# Tuning a nanobody against PCQ3_73

The target is PCQ3_73 from Streptomyces, possibly a single domain of it: MATQPRKPWRVATITNGQHRSTDHATPSKAYARVTKLRQEIQAGCWDVSRITVHAWTDGIWSVYEDGLEKV

The starting binder is a 121-residue nanobody: QVQLVETGGGLVQPGGSLRLSCTASGYNRGFGFENWVRQAPGKGLEWLSGIEGNGGGTYYVDSVKGRFTISRDNAKNTLYLQMNSLQPDDTAVYFCARSVVISRHGSEVYWGQGTQVTVSS

Residues are numbered sequentially along each chain, without an antibody numbering scheme. All structures and binding effects here are computed, not measured.

The site lies mostly on the target's beta strands. At the start, the nanobody's CDR1 and CDR3 loops and part of its framework gather around target Ile60, Trp61, Ser62 and Val63. CDR2 faces target His19 and His54, with Arg50 and Asp66 nearby. Each trial mutates the best design so far and is compared with it, and only improvements are carried forward.

## Trial 1: G57D

With G57D in CDR2, predicted affinity falls. Gly57 only grazes target His19, whereas aspartate rests against it and forms a hydrogen bond. However, binder Tyr59 loses contact with target Ser21, and binder Glu52 ends up near the like charge of target Asp66. These costs may outweigh the new bond.

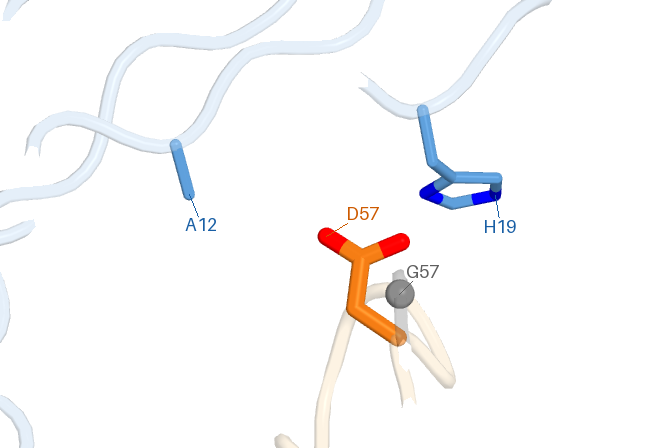
G57D beside target Ala12 and His19, with the old side chain gray, the new one orange and target residues blue. Only one of the repeated predictions is pictured each time, with dashes for its possible hydrogen bonds; some don't hold up in repeat predictions, and the text doesn't count them.

## Trial 2: G32S and F33N

The CDR1 pair G32S and F33N weakens the modelled interaction. Phe33 lies against target His54, Trp61 and Ser62. Asparagine still touches the last two and hydrogen bonds to His54 and the Val63 backbone, while binder Ser32 settles against Val63. The added polar contacts may not make up for a lost aromatic ring, though the two mutations' effects cannot be separated.

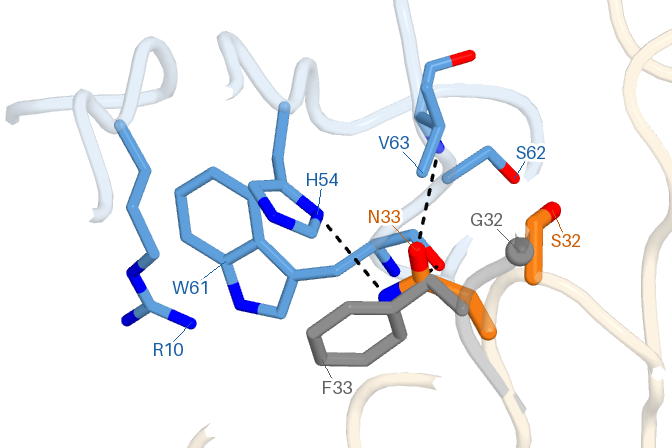
F33N and G32S with target His54, Trp61, Ser62 and Val63.

## Trial 3: E52Y

E52Y in CDR2 is predicted to destabilize the complex severely. Glu52 sits against target His54, but the tyrosine variant has no reliable modelled placement, so its contacts are unknown. The ring may simply be too bulky here.

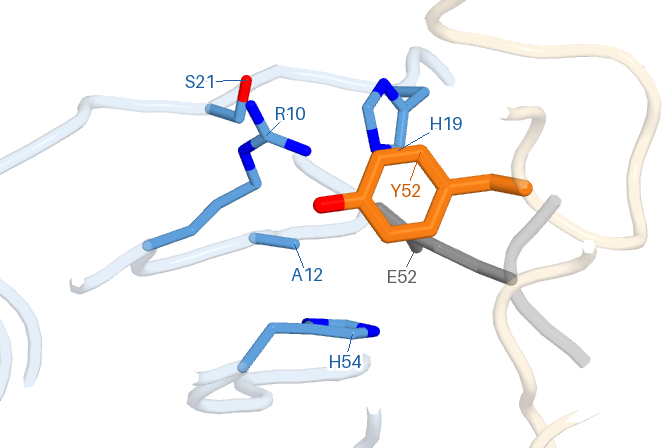
E52Y near target Arg10, His19 and His54.

## Trial 4: N35M and G57H

Combining N35M in CDR1 with G57H in CDR2 makes predicted affinity fall sharply, and leaves the binding arrangement uncertain. Asn35 touches target Ile60 and hydrogen bonds to the Trp61 backbone. Methionine's side chain cannot supply that bond, a plausible cost, although histidine near target His19 could also be responsible.

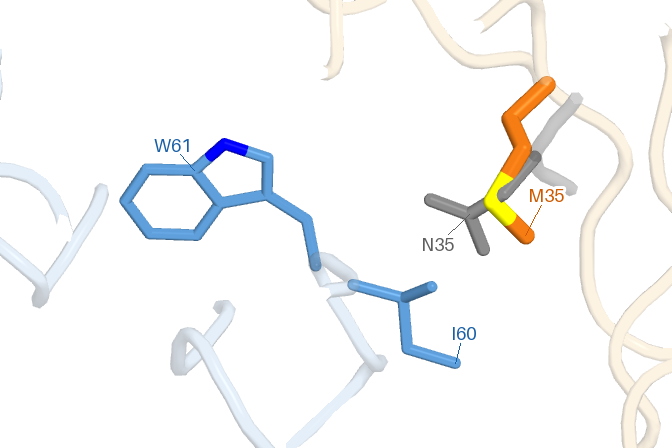
N35M beside target Ile60 and Trp61.

## Trial 5: E52D

The modelled interaction gets stronger with E52D, which is carried forward. Aspartate keeps the negative charge on a shorter side chain and touches target His19 in place of His54. Binder Asn54 now meets target Arg50, and binder Tyr59 trades packing for a hydrogen bond with target Ser21. A compact acid may let CDR2 sit more comfortably, even though binder Phe33 loses touch with target Ser62.

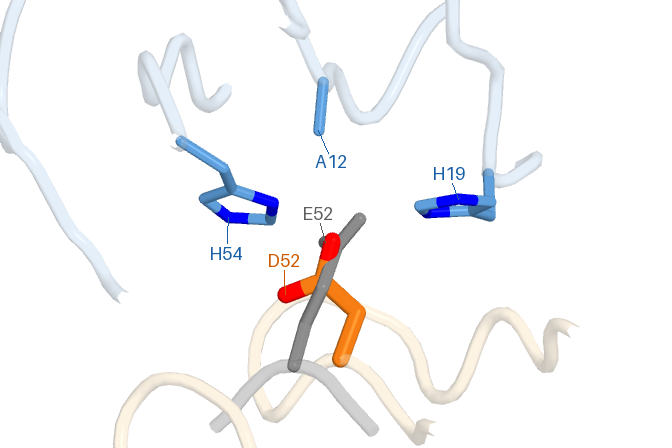
E52D with target Ala12, His19 and His54.

## Trial 6: S99K

Predicted affinity rises with S99K in CDR3, so it joins E52D in the best design so far. Like serine, lysine touches target Ser62, but it also hydrogen bonds to Thr57. The nanobody shifts, bringing framework Leu45 onto target Met1 and Ala2 and returning Phe33 to Ser62, while binder Asp52 leaves target His19 and binder Trp47 leaves Ile60. Both the longer reach and the new seating may contribute.

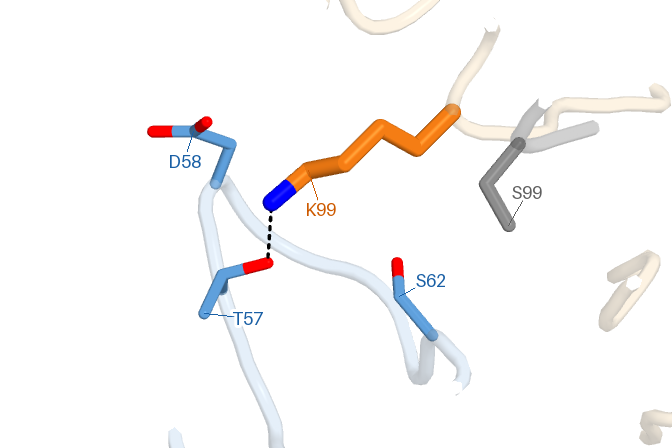
S99K with target Thr57, Asp58 and Ser62, the old binder overlaid on the new pose.

## Trial 7: D52L and N54D

Together, D52L and N54D in CDR2 make the modelled interaction far weaker, with no dependable bound structure. In the best design so far, Asp52 hydrogen bonds to target His54, and Asn54 to target Arg50 and Asp66. Leucine cannot make the His54 bond, and an acid at position 54 could repel Asp66. Either might explain the loss.

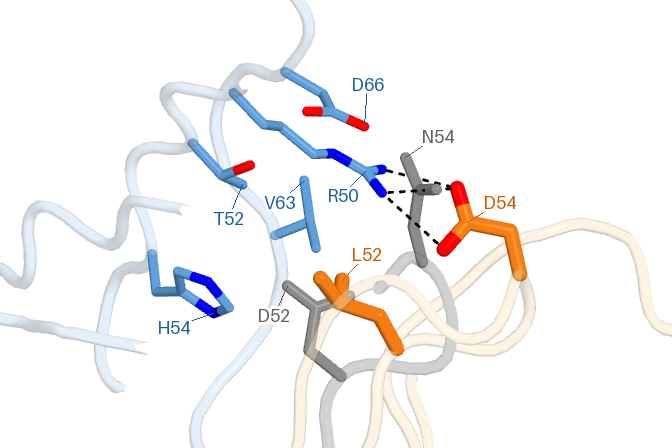
D52L and N54D among target Arg50, His54 and Asp66.

## Trial 8: V101I

V101I in CDR3 leaves predicted affinity essentially unchanged and is not kept. Neither valine nor isoleucine makes lasting contact with the target, so the extra carbon probably has nothing to engage. A salt bridge appears between binder Lys99 and target Asp58, without evident benefit.

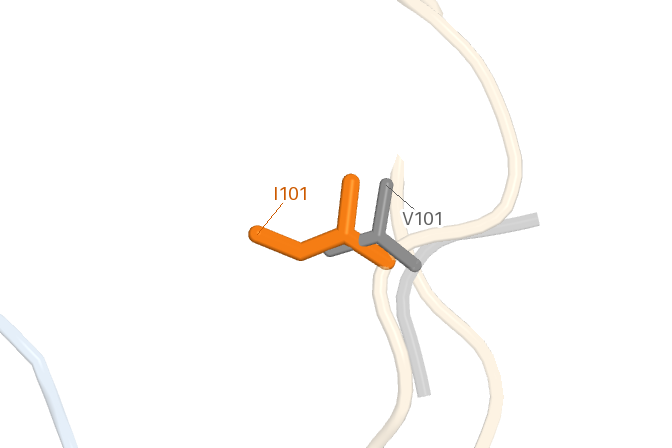
V101I, with no target residue close enough to draw.

## Trial 9: N54K

After N54K in CDR2, the modelled interaction is about as strong as before, and Asn54 stays. Lysine preserves the packing and backbone hydrogen bond with target Arg50, but replaces the side-chain hydrogen bonds to Arg50 and Asp66 with a salt bridge to Asp66. It looks like an even exchange.

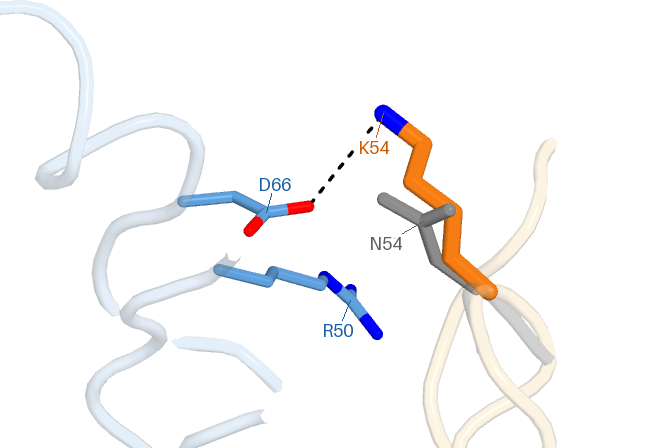
N54K beside target Arg50 and Asp66.

## Trial 10: N54Y and V109F

Predicted affinity drops steeply when N54Y in CDR2 is paired with V109F in CDR3. Tyr54 lies against target Arg50 and Asp66 but lacks asparagine's hydrogen bonds. Phe109 keeps valine's contacts with target Asp58 and Ile60 and adds Thr57. Lost polar bonds or crowding by either ring could be to blame.

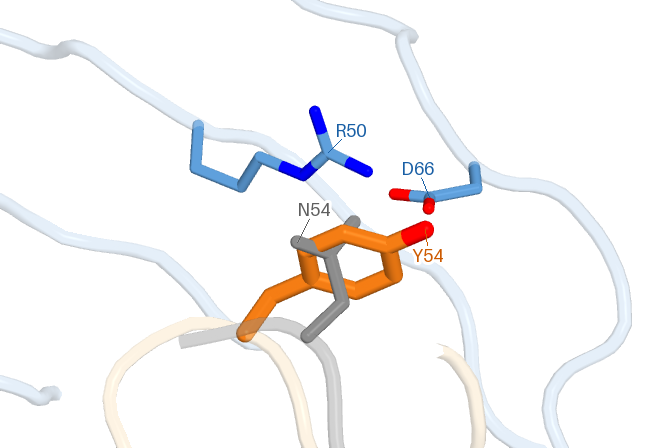
N54Y with target Arg50 and Asp66.

## Trial 11: F33H

F33H in CDR1 is predicted to destabilize the complex greatly. Histidine touches the same target residues as phenylalanine, namely His54, Trp61 and Ser62, though binder Lys99 loses its hydrogen bond to target Thr57. The contacts hardly explain so large an effect. Perhaps this patch needs a nonpolar ring, and burying a polar one is costly.

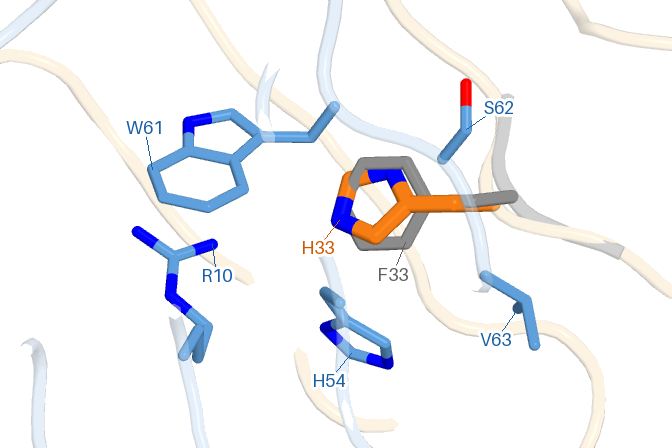
F33H against target His54, Trp61 and Ser62.

## Trial 12: G55A

Predicted affinity holds level with G55A in CDR2, so glycine remains. The Gly55 backbone hydrogen bonds to target His19. Alanine gives that up and touches target Arg50, while binder Asn54 stops packing there. The gain and losses appear to cancel.

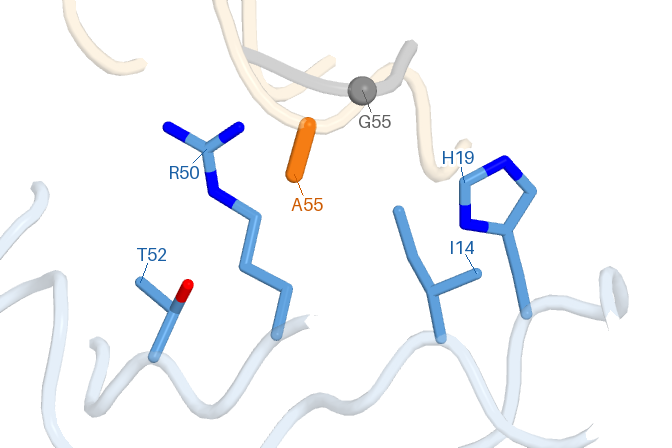
G55A near target Ile14, His19 and Arg50.

## Trial 13: F33S and G55I

With F33S in CDR1 and G55I in CDR2, the modelled interaction gets much weaker. Ser33 hydrogen bonds to the target's Val63 backbone but no longer covers His54 or Trp61. Ile55 exchanges the backbone bond to target His19 for packing across Ala12, Ile14, His19 and Arg50. Given trial 11, losing Phe33 is the likelier cause, although isoleucine is not tested alone.

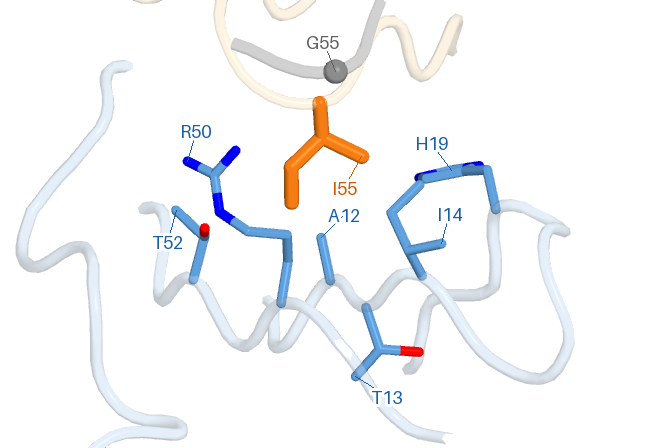
G55I among target Ala12, Ile14, His19 and Arg50.

## Trial 14: G55Y and G57D

The CDR2 mutations G55Y and G57D are predicted to stabilize the complex, and both are carried forward. Tyr55 retains the backbone bond to target His19, lies against Arg50 and Asp66, and hydrogen bonds to Asp66. Asp57 makes fuller contact with His19 than glycine does and forms a salt bridge with Arg50. Binder Lys99 also pairs with target Asp58.

In trial 1, G57D lowers predicted affinity and makes no such bridge to Arg50. Its value seems to depend on the surrounding residues.

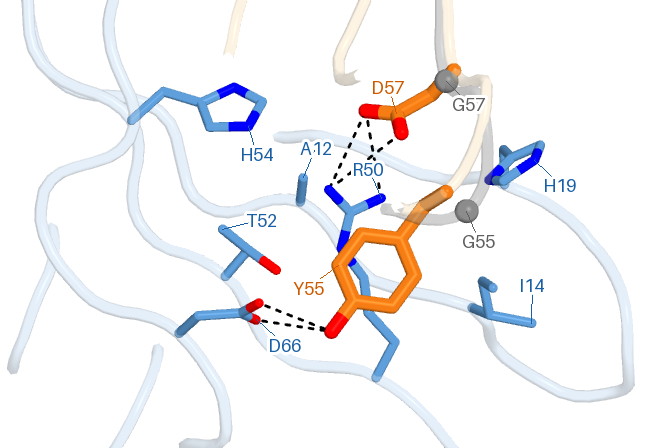
G55Y and G57D with target His19, Arg50 and Asp66.

## Trial 15: Y55G and K99V

Y55G in CDR2 and K99V in CDR3 bring a large fall in predicted affinity. Glycine keeps the backbone bond to target His19 but loses tyrosine's contacts with Arg50 and Asp66. Valine touches target Ser62 and Val63 but cannot reproduce lysine's bonds to Thr57 and Asp58. The nanobody shifts, and its Asp52 loses a salt bridge with Arg50. Both mutations plausibly contribute.

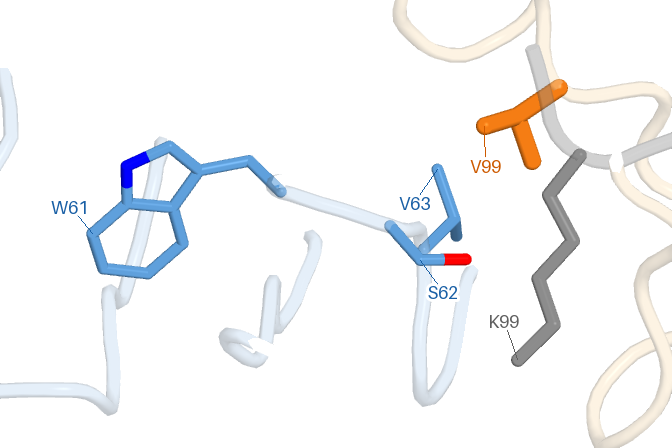
K99V with target Trp61, Ser62 and Val63, the old binder overlaid on the new pose.

## Trial 16: Y55T

The modelled interaction gets weaker with Y55T in CDR2. Threonine touches target Ile14 and Arg50 but lacks the hydrogen bonds to His19 and Asp66. Binder Asp52 and Asp57 also lose their salt bridges to Arg50, suggesting that the tyrosine ring helps hold this arginine where the acids can reach it.

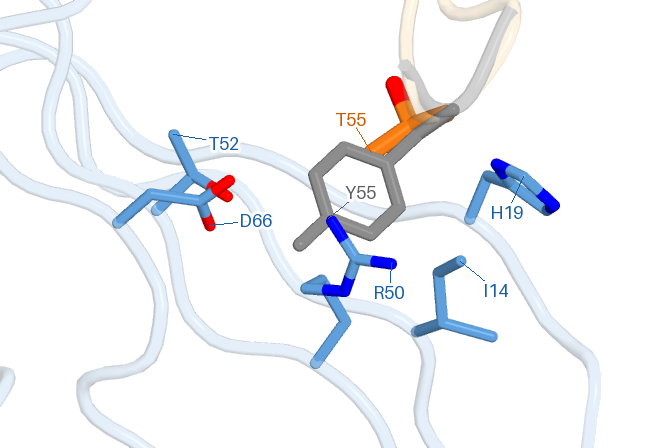
Y55T near target Ile14, His19, Arg50 and Asp66.

## Trial 17: F33R and Y55R

Introducing F33R in CDR1 and Y55R in CDR2 is predicted to destabilize the complex heavily, and no trustworthy arrangement emerges. The pair removes the rings that cover target His54 and Trp61 on one side and Arg50 and Asp66 on the other. Added positive charge near target Arg10 and Arg50 may compound the loss.

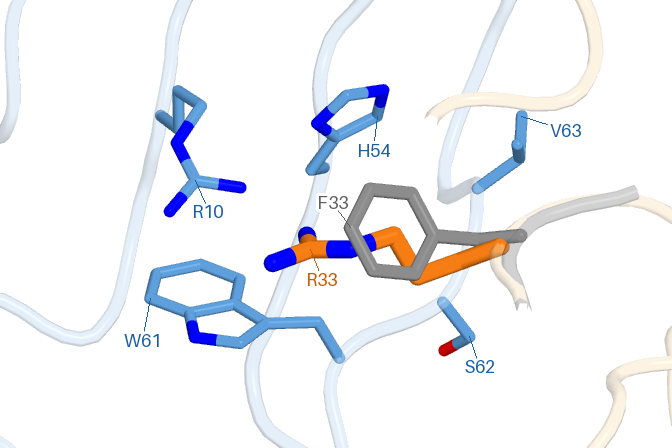
F33R with target Arg10, His54 and Trp61, the variant overlaid on the earlier design's pose.

## Trial 18: D57A

Predicted affinity falls with D57A in CDR2. Alanine still touches target His19 but cannot form a salt bridge with Arg50. The bridges from binder Asp52 to Arg50 and binder Lys99 to target Asp58 also disappear. Since this mutation comes alone, it supports a role for the Asp57 carboxylate in this setting.

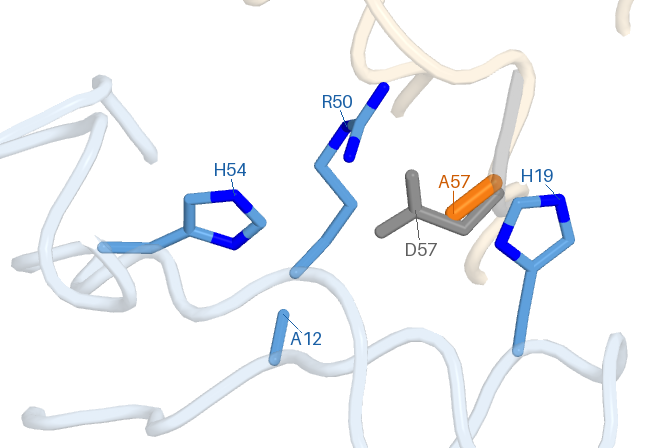
D57A beside target His19, Arg50 and His54.

## The final design

The best design overall comes from trial 14 and carries E52D, G55Y, G57D and S99K. Its predicted affinity is far higher than that of the start, and its interface is modelled with confidence.

Its sequence is: QVQLVETGGGLVQPGGSLRLSCTASGYNRGFGFENWVRQAPGKGLEWLSGIDGNYGDTYYVDSVKGRFTISRDNAKNTLYLQMNSLQPDDTAVYFCARKVVISRHGSEVYWGQGTQVTVSS

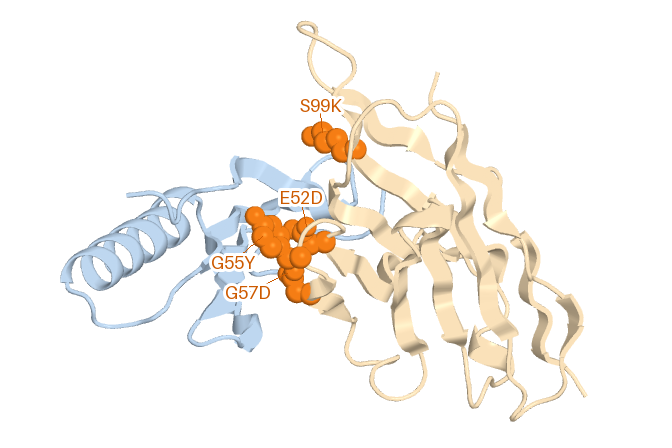
The whole final complex, with the target pale blue, the binder pale orange and side chains that differ from the start as orange spheres.

## What this target wants from a binder

The predictions favor a nonpolar aromatic ring at binder position 33, with phenylalanine covering target His54, Trp61 and Ser62. Nearby, binder Ala97, Val109 and Trp111 surround target Ile60, and binder Asn35 bonds to the Trp61 backbone, though none of these is tested alone.

In CDR2, they favor aspartates at 52 and 57 to pair with target Arg50, together with a tyrosine at 55 that lies against the arginine and bonds to target Asp66. Binder position 54 accepts asparagine or lysine where tested. In CDR3, the preferred residue at 99 is lysine, long and positive enough to engage target Thr57 and Asp58, while valine and isoleucine serve equally at 101.

The predictions argue against polar replacements for Phe33, a bulky ring at 52, and trimming Tyr55 or Asp57 once both are present. Extra contacts alone do not ensure higher predicted affinity, so each side chain is best judged together with what its neighbors gain or lose.